Nanobody substitutions against an Alicyclobacillus XRE family regulator

The site on this XRE family transcriptional regulator from Alicyclobacillus posed a mixed chemical problem. Its helices and loops placed greasy methionine and leucine side chains among charged groups, which are costly to bury without a polar partner.

Target sequence: MMTKTLGQRLKERRLAMQLTVKQAAEMLNMTERGYRYLEADEKRPSIETAVKIEDHFGIPVREMVDDAEHSA

Starting nanobody sequence: EVQLLESGGGEVQPGGSLRLSCAASGFTFSSAIMHWYRQAPGKQREWVSTINPRSRTPYAESVKGRFTISRDNAKNTLYLQMSSLRAEDTAVYYCARQPLGPNPNVVWGQGTLVTVKP

The predicted pose of the binder on its target:
Amino acid sequence: MMTKTLGQRLKERRLAMQLTVKQAAEMLNMTERGYRYLEADEKRPSIETAVKIEDHFGIPVREMVDDAEHSA
Amino acid sequence: EVQLLESGGGEVQPGGSLRLSCAASGFTFSSAIMHWYRQAPGKQREWVSTINPRSRTPYAESVKGRFTISRDNAKNTLYLQMSSLRAEDTAVYYCARQPLGPNPNVVWGQGTLVTVKP
């Protein structure tokens, strides 16, 4: 059984909220390019960004740690 | 069981103000992530703003400086204070609740119509 990555969950949540990439980036106070890296699983969120993801997208920070190393 | 009921819509002149309300029940309101969306006739639904209990509230660029999202946890009510209204703000406004955890589904209210007349 495969578990959804943070990027997959972000995309799922963004689409459920009917947000564009631009709007999702605005919610997280980041650039569109930076947000696309998160959805592609090419970068890990900073601690500050992880808290914003929990607060605005409803993905708990604890689950981001279980997905992969959060400091890398 | 989760219920969201918007109210406060109506007709207003350009430059005017309105406050929308969203009465919520069926969940723990004080810790919820809440959104306002709007849908103009013939257009896609558009995100307006989000509020959570811990951080600054983001706004869509089109409404920054004119709209303020807020909540009253004692009344289980979400608000949208709209000022400097323009014709382009005419839409049905919806509140929505974002669930925490694995469930991605957003719960929507039925909407309240705001009409900005020339």
């Amino acid at each position: 059984m495969m578990t959804k990555t943070l990027g997959q969950r972000l995309k799922e949540r963004r689409l459920a909220m009917q947000l564009t990439v631009k709007q999702a980036a605005e919610m997280l106070n980041m650039t569109e390019r930076g947000y696309r890296y998160l959805e592609a699983d090419e970068k890990r969120p900073s601690i500050e960004t992880a808290v914003k993801i929990e607060d605005h997208f409803g993905i708990p920070v604890r689950e981001m740690v279980d997905d992969a190393e959060h400091s890398a | 069981e989760v219920q969201l009921l918007e109210s406060g819509g109506g007709e207003v002149q350009p430059g005017g103000s309105l406050r929308l309300s969203c009465a919520a029940s069926g969940f723990t309101f004080s810790s919820a992530i809440m959104h306002w969306y709007r849908q103009a006739p013939g257009k896609q639904r558009e995100w307006v703003s989000t509020i959570n209990p811990r951080s600054r509230t983001p706004y869509a660029e089109s409404v920054k400086g004119r709209f303020t999202i807020s909540r009253d946890n004692a009344k289980n009510t979400l608000y949208l204070q709209m000022s400097s209204l323009r014709a382009e703000d005419t839409a049905v406004y919806y509140c929505a609740r974002q669930p925490l955890g694995p469930n991605p589904n957003v719960v929507w209210g039925q909407g309240t119509l705001v009409t900005v007349k020339p």

All structures and binding outcomes here were computed predictions, with nothing measured in an assay. Numbering ran sequentially along each chain, not by an antibody scheme. Each mutant was made from the template, meaning the best design so far.

At the start, the binder's framework residues Tyr37 and Trp47 covered target Met17, Leu19 and Met27. CDR2 and Ile33 of CDR1 met target Asp55 and His56, while the CDR3 backbone hydrogen-bonded to target Arg9, Arg13 and Gly58.

The first mutant was I33T; relative to the template, predicted binding persisted about unchanged. Isoleucine had rested against target Asp55 and His56, whereas threonine hydrogen-bonded to the Asp55 backbone. Binder Asn52 lost its own bond to that backbone, suggesting an even trade.

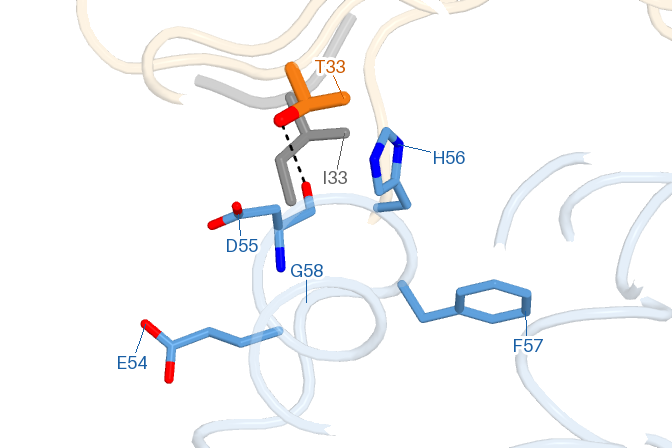
I33T near target Asp55 and His56, with the old side chain gray, the new one orange and target residues blue. Throughout, dashed lines are the polar contacts of just the one model drawn; the discussion ignores those that don't recur across predictions.

Checked in silico, N52Q with V106W looked like a large downgrade. Binder Asn52 had hydrogen-bonded to target Asp55 and His56, and Val106 in CDR3 had touched target Ala16 and Met17. Both replacements were bulkier, but no reliable pose emerged to show which mattered.

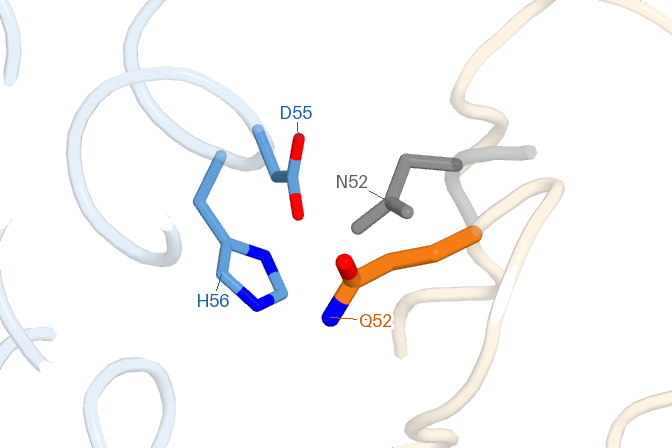
N52Q beside target Asp55 and His56.

The predicted binding outcome for I33K, compared with the template, was a loss. The mutant could not be placed with confidence, so it was only an inference that a long, charged side chain fitted less well beside target His56 than compact isoleucine or threonine.

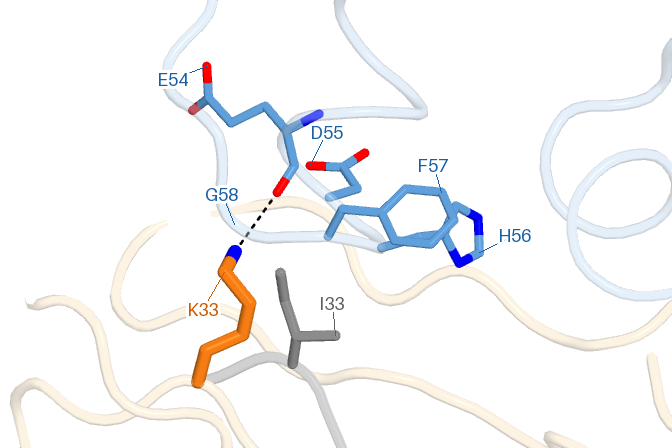
I33K with target Glu54 through Gly58.

Carrying L100A, the binder was predicted to bind like the template. This CDR3 leucine had leaned on target Gly58, and alanine only grazed Gly58 and Arg13, so the leucine's contact seemed to contribute little.

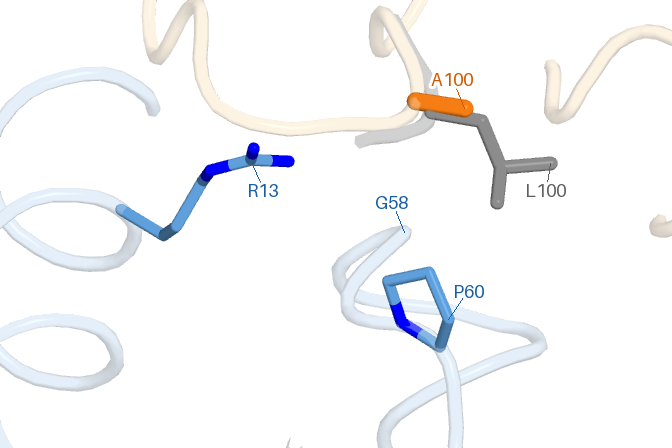
L100A near target Arg13, Gly58 and Pro60.

Next came T50N with G101R; modelled binding stayed level with the template. In CDR2, Asn50 added a hydrogen bond to target His56. In CDR3, Arg101 gave up glycine's backbone bonds and formed a salt bridge with target Glu63, but lay near the like charge of target Arg9. Gains and costs may have cancelled.

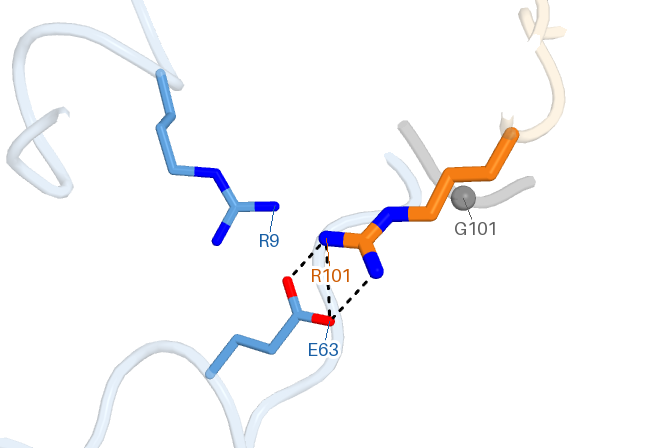
G101R near target Arg9 and Glu63, with the old binder laid onto the new pose.

In silico, P58A looked like a large upgrade, and this mutant became the template. The CDR2 proline had touched target His56, while alanine reached Met27 as well. Binder Arg56 gained contact with target Asp55, and the backbone of binder Glu61 bonded to target Glu26, although some other contacts with Asp55 and Gly58 disappeared. Removing the rigid ring perhaps let this stretch settle against both helices.

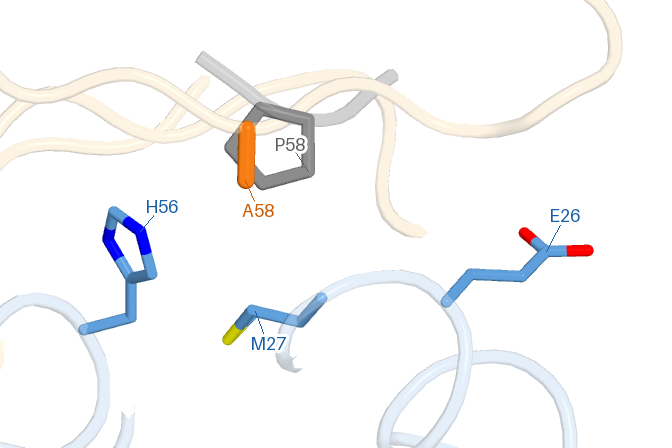
P58A among target Glu26, Met27 and His56.

The computed outcome for V106P, set against the new template, was a wash. Valine had contacted target Met17 and proline contacted Ala16 instead, apparently exchanging one small nonpolar contact for another. Valine stayed.

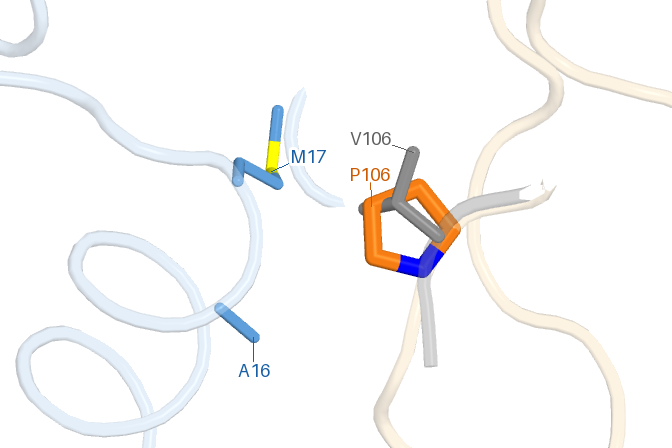
V106P beside target Ala16 and Met17.

With T57V, the binder was expected to bind much as the template did. Both side chains at this CDR2 position only brushed target His56, which probably explained why swapping a hydroxyl for a methyl mattered little.

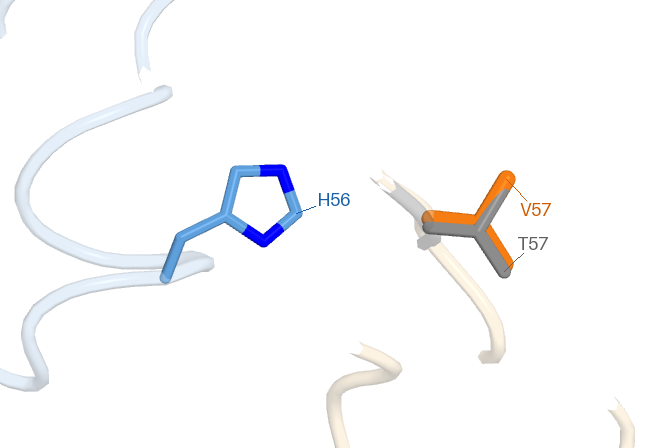
T57V near target His56.

For I33S with N52Y, predicted binding deteriorated sharply relative to the template. Binder Ser33 hydrogen-bonded to target Asp55, and Tyr52 bonded to target His56 where asparagine had bonded to Asp55. However, the pose shifted: binder Tyr37 lost its bond to the target Met17 backbone, and Trp47 left target Leu19 and Gln23. The new polar contacts seemingly could not repay those framework losses.

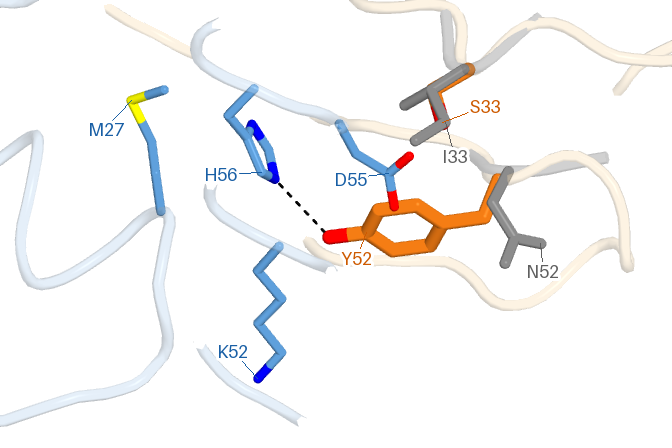
I33S and N52Y near target Met27, Lys52, Asp55 and His56, with the old binder laid onto the new pose.

Checked computationally, N52K with P104V looked like a severe downgrade. Binder Asn52 had hydrogen-bonded to target Asp55, whereas Pro104 in CDR3 scarcely reached target Ala16. That made the lysine the likelier cause, but there was no dependable pose, and neither substitution was tried alone.

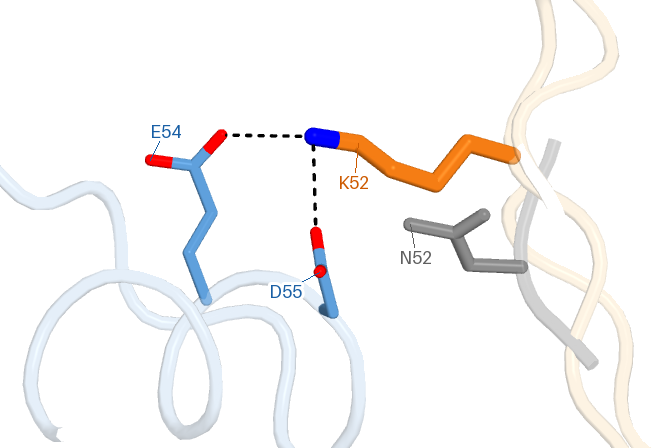
N52K beside target Glu54 and Asp55.

The predicted outcome for N103S with N105P was a gain over the template, and both were carried forward. Neither CDR3 asparagine had held a steady target contact, nor did the new serine. Pro105 settled on target Ala16, binder Val106 formed a backbone-to-backbone hydrogen bond with that alanine, and binder Pro99 gained contact with target Ala16 and Met17. Proline may have steadied the loop in a useful shape, though its share could not be separated from the serine's.

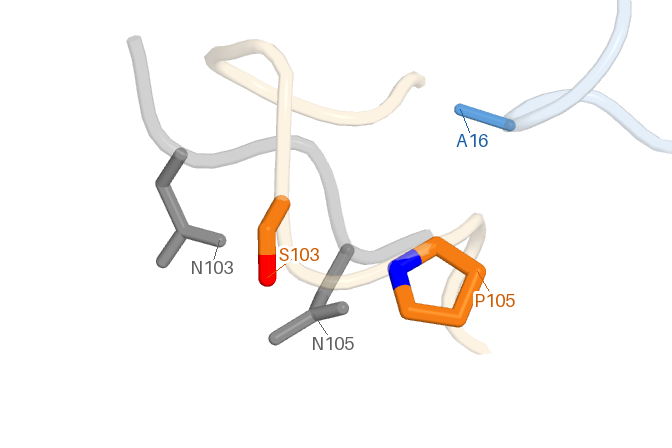
N105P and N103S with target Ala16.

Carrying T50S and N52P, the binder was predicted to bind far worse than the template. Ser50 kept little of threonine's contact with target His56. Pro52 lay against target Asp55 and His56 but, having no donor, could not replace asparagine's hydrogen bond. Binder Ser55 bonded to Asp55 instead, evidently too little compensation, as binder Arg56 and Ala58 also lost contacts.

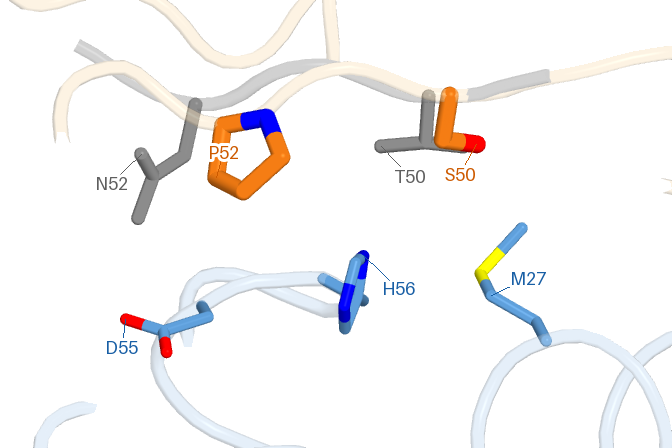
N52P and T50S near target Met27, Asp55 and His56.

Another mutant carried P99G; relative to the template, modelled binding deteriorated. Glycine bonded through its backbone to target Arg13, but the proline's contacts with target Ala16 and Met17 vanished, as did binder Val106's backbone bond to Ala16. A more flexible CDR3 was a plausible cause.

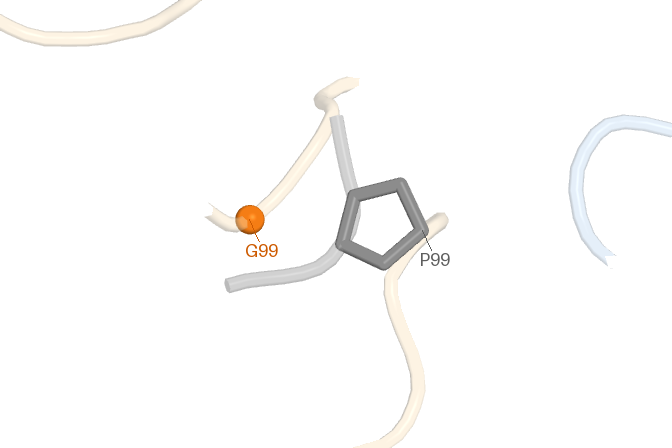
P99G, with the old binder laid onto the new pose and no target residue close enough to draw.

In silico, I33Y with R56H looked like a downgrade. Tyr33 reached beyond isoleucine's contact with target His56 to Asp55, Gly58 and the Glu54 backbone. The new CDR2 histidine hydrogen-bonded to target Asp55 where arginine had made a salt bridge, and binder Asn52 moved its bond to that aspartate's backbone. Poorer pairing of the carboxylate may have outweighed the tyrosine's wider contact.

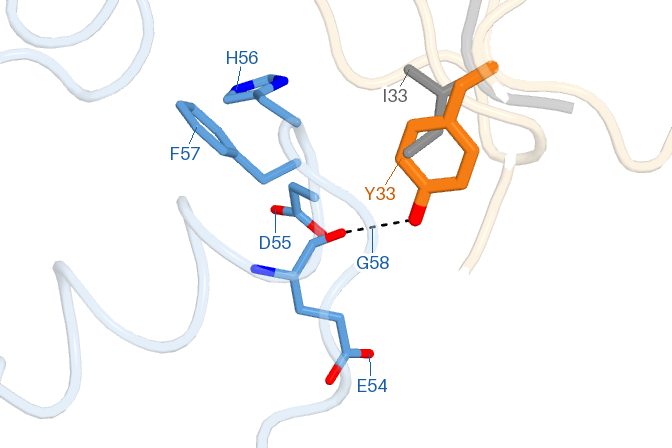
I33Y with target Glu54 through Gly58.

The computed binding outcome for Q98W with P99W, against the template, was a loss. In CDR3, Trp98 covered target Ala16 and Met17 but gave up glutamine's hydrogen bond to the target Phe57 backbone. Trp99 found no lasting contact, and binder Val106 lost its bond to target Ala16. The pair of large rings possibly distorted the loop.

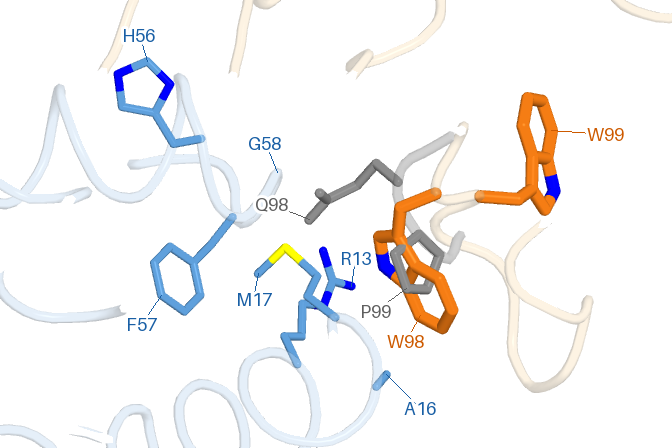
Q98W and P99W near target Arg13, Ala16, Met17 and Phe57.

Carrying L100P and P102L, the binder was predicted to bind better than the template, which it replaced. Position 100 only skimmed target Arg13 before and after. Pro102 had hardly met the target, whereas Leu102 lay against its Arg9, Glu12 and Ile59, a reasonable fit because charged side chains also have nonpolar stems. Binder Gln98 and Pro99 engaged target Arg13, with Pro99 leaving Ala16 and Met17. The contacts pointed to the leucine, but Pro100 may have helped shape CDR3.

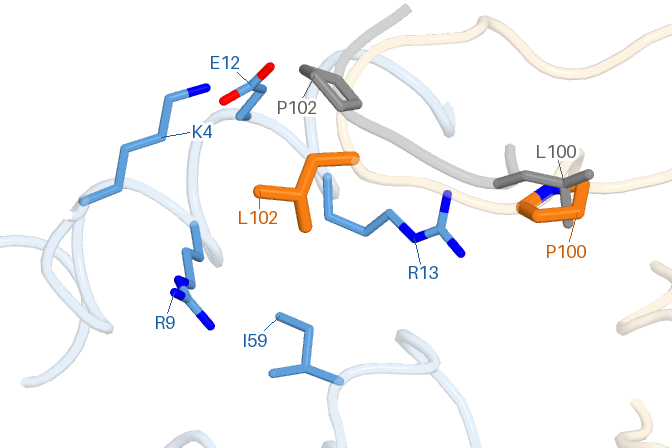
P102L and L100P near target Arg9, Glu12, Arg13 and Ile59.

For G101E, predicted binding deteriorated relative to this template. Glutamate made salt bridges with target Arg9 and Arg13, but glycine's backbone bond to Arg13 was gone, and binder Leu102 came away from target Arg9 and Glu12. The charge pairs were apparently worth less than the contacts they displaced.

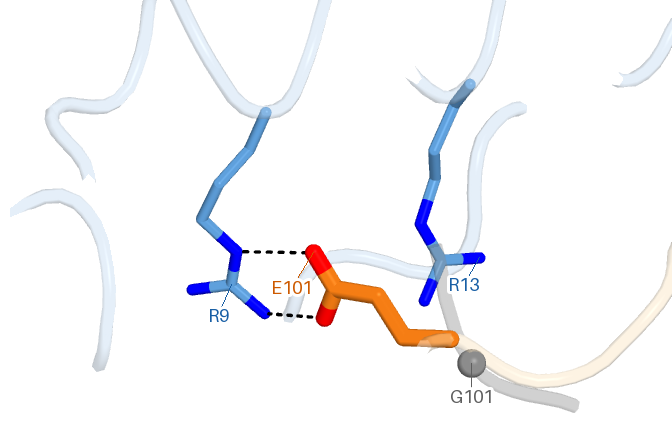
G101E beside target Arg9 and Arg13.

Checked in silico, P99Q looked like a step down. Glutamine held no steady contact where the proline backbone had bonded to target Arg13. Binder Gln98 and Gly101 also lost hold of Arg13, and Leu102 left target Arg9, again suggesting that Pro99 organized its neighbors.

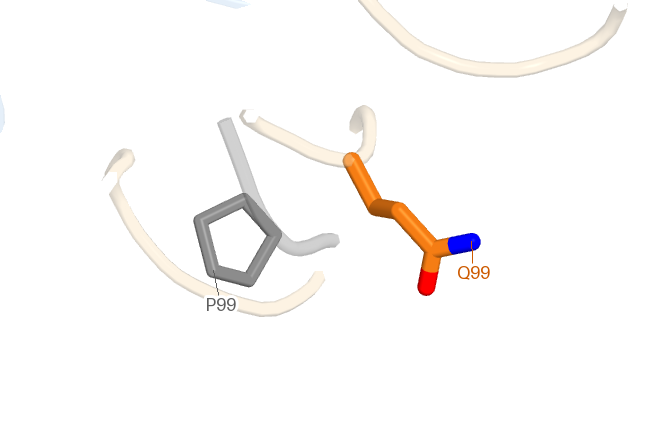
P99Q, with the old binder laid onto the new pose and no target residue near enough to show.

The predicted outcome for L102P with V106P, compared with the template, was a large loss. Pro102 surrendered leucine's packing against target Arg9, Glu12 and Ile59, and binder Ser103 lost a hydrogen bond to Glu12. Pro106 still touched target Met17 but, lacking an amide hydrogen, made no backbone bond to Ala16. V106P had been neutral before that bond appeared, so either substitution could have contributed here.

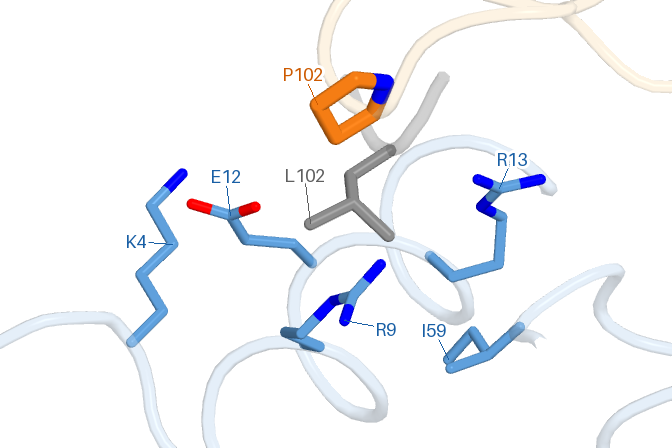
L102P near target Arg9, Glu12, Arg13 and Ile59.

The best design overall carried P58A, L100P, P102L, N103S and N105P. It was predicted to bind far better than the start, with a confidently modelled interface.

Final sequence: EVQLLESGGGEVQPGGSLRLSCAASGFTFSSAIMHWYRQAPGKQREWVSTINPRSRTAYAESVKGRFTISRDNAKNTLYLQMSSLRAEDTAVYYCARQPPGLSPPVVWGQGTLVTVKP

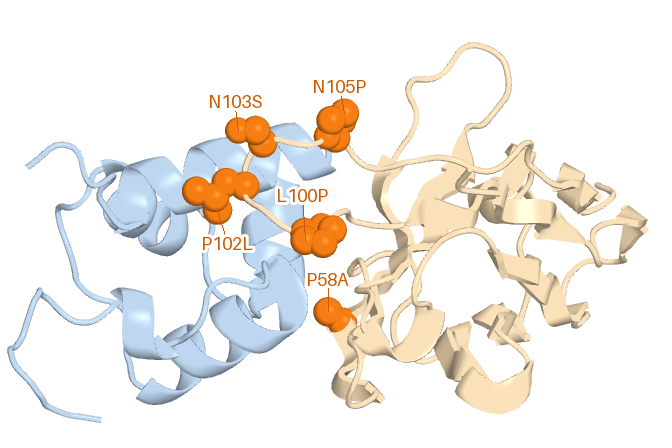
The final complex, with the target pale blue, the binder pale orange and side chains that differ from the start as orange spheres.

For this target, the predictions favored a binder with aromatic Tyr37 and Trp47 against the target's stretch from Met17 to Met27, a small alanine at 58 against target Met27 and His56, and Asn52 and Arg56 as polar partners for target Asp55. In CDR3 they favored Gln98 against target Arg13 and Met17, backbone bonds from Pro99 and Gly101 to Arg13, and a nonpolar Leu102 by target Ile59, introduced alongside Pro100. They also favored Ser103 with Pro105, and a residue at 106 able to bond through its backbone to target Ala16.

Binder positions 57 and 100 tolerated the changes tried, and 33 accepted threonine. The predictions disfavored lysine at 33, glutamate at 101 and replacement of Pro99. Every mutant lacking Asn52 was predicted to bind far worse, although each carried a second substitution. New hydrogen bonds or salt bridges were no assurance of better predicted binding when they displaced existing contacts.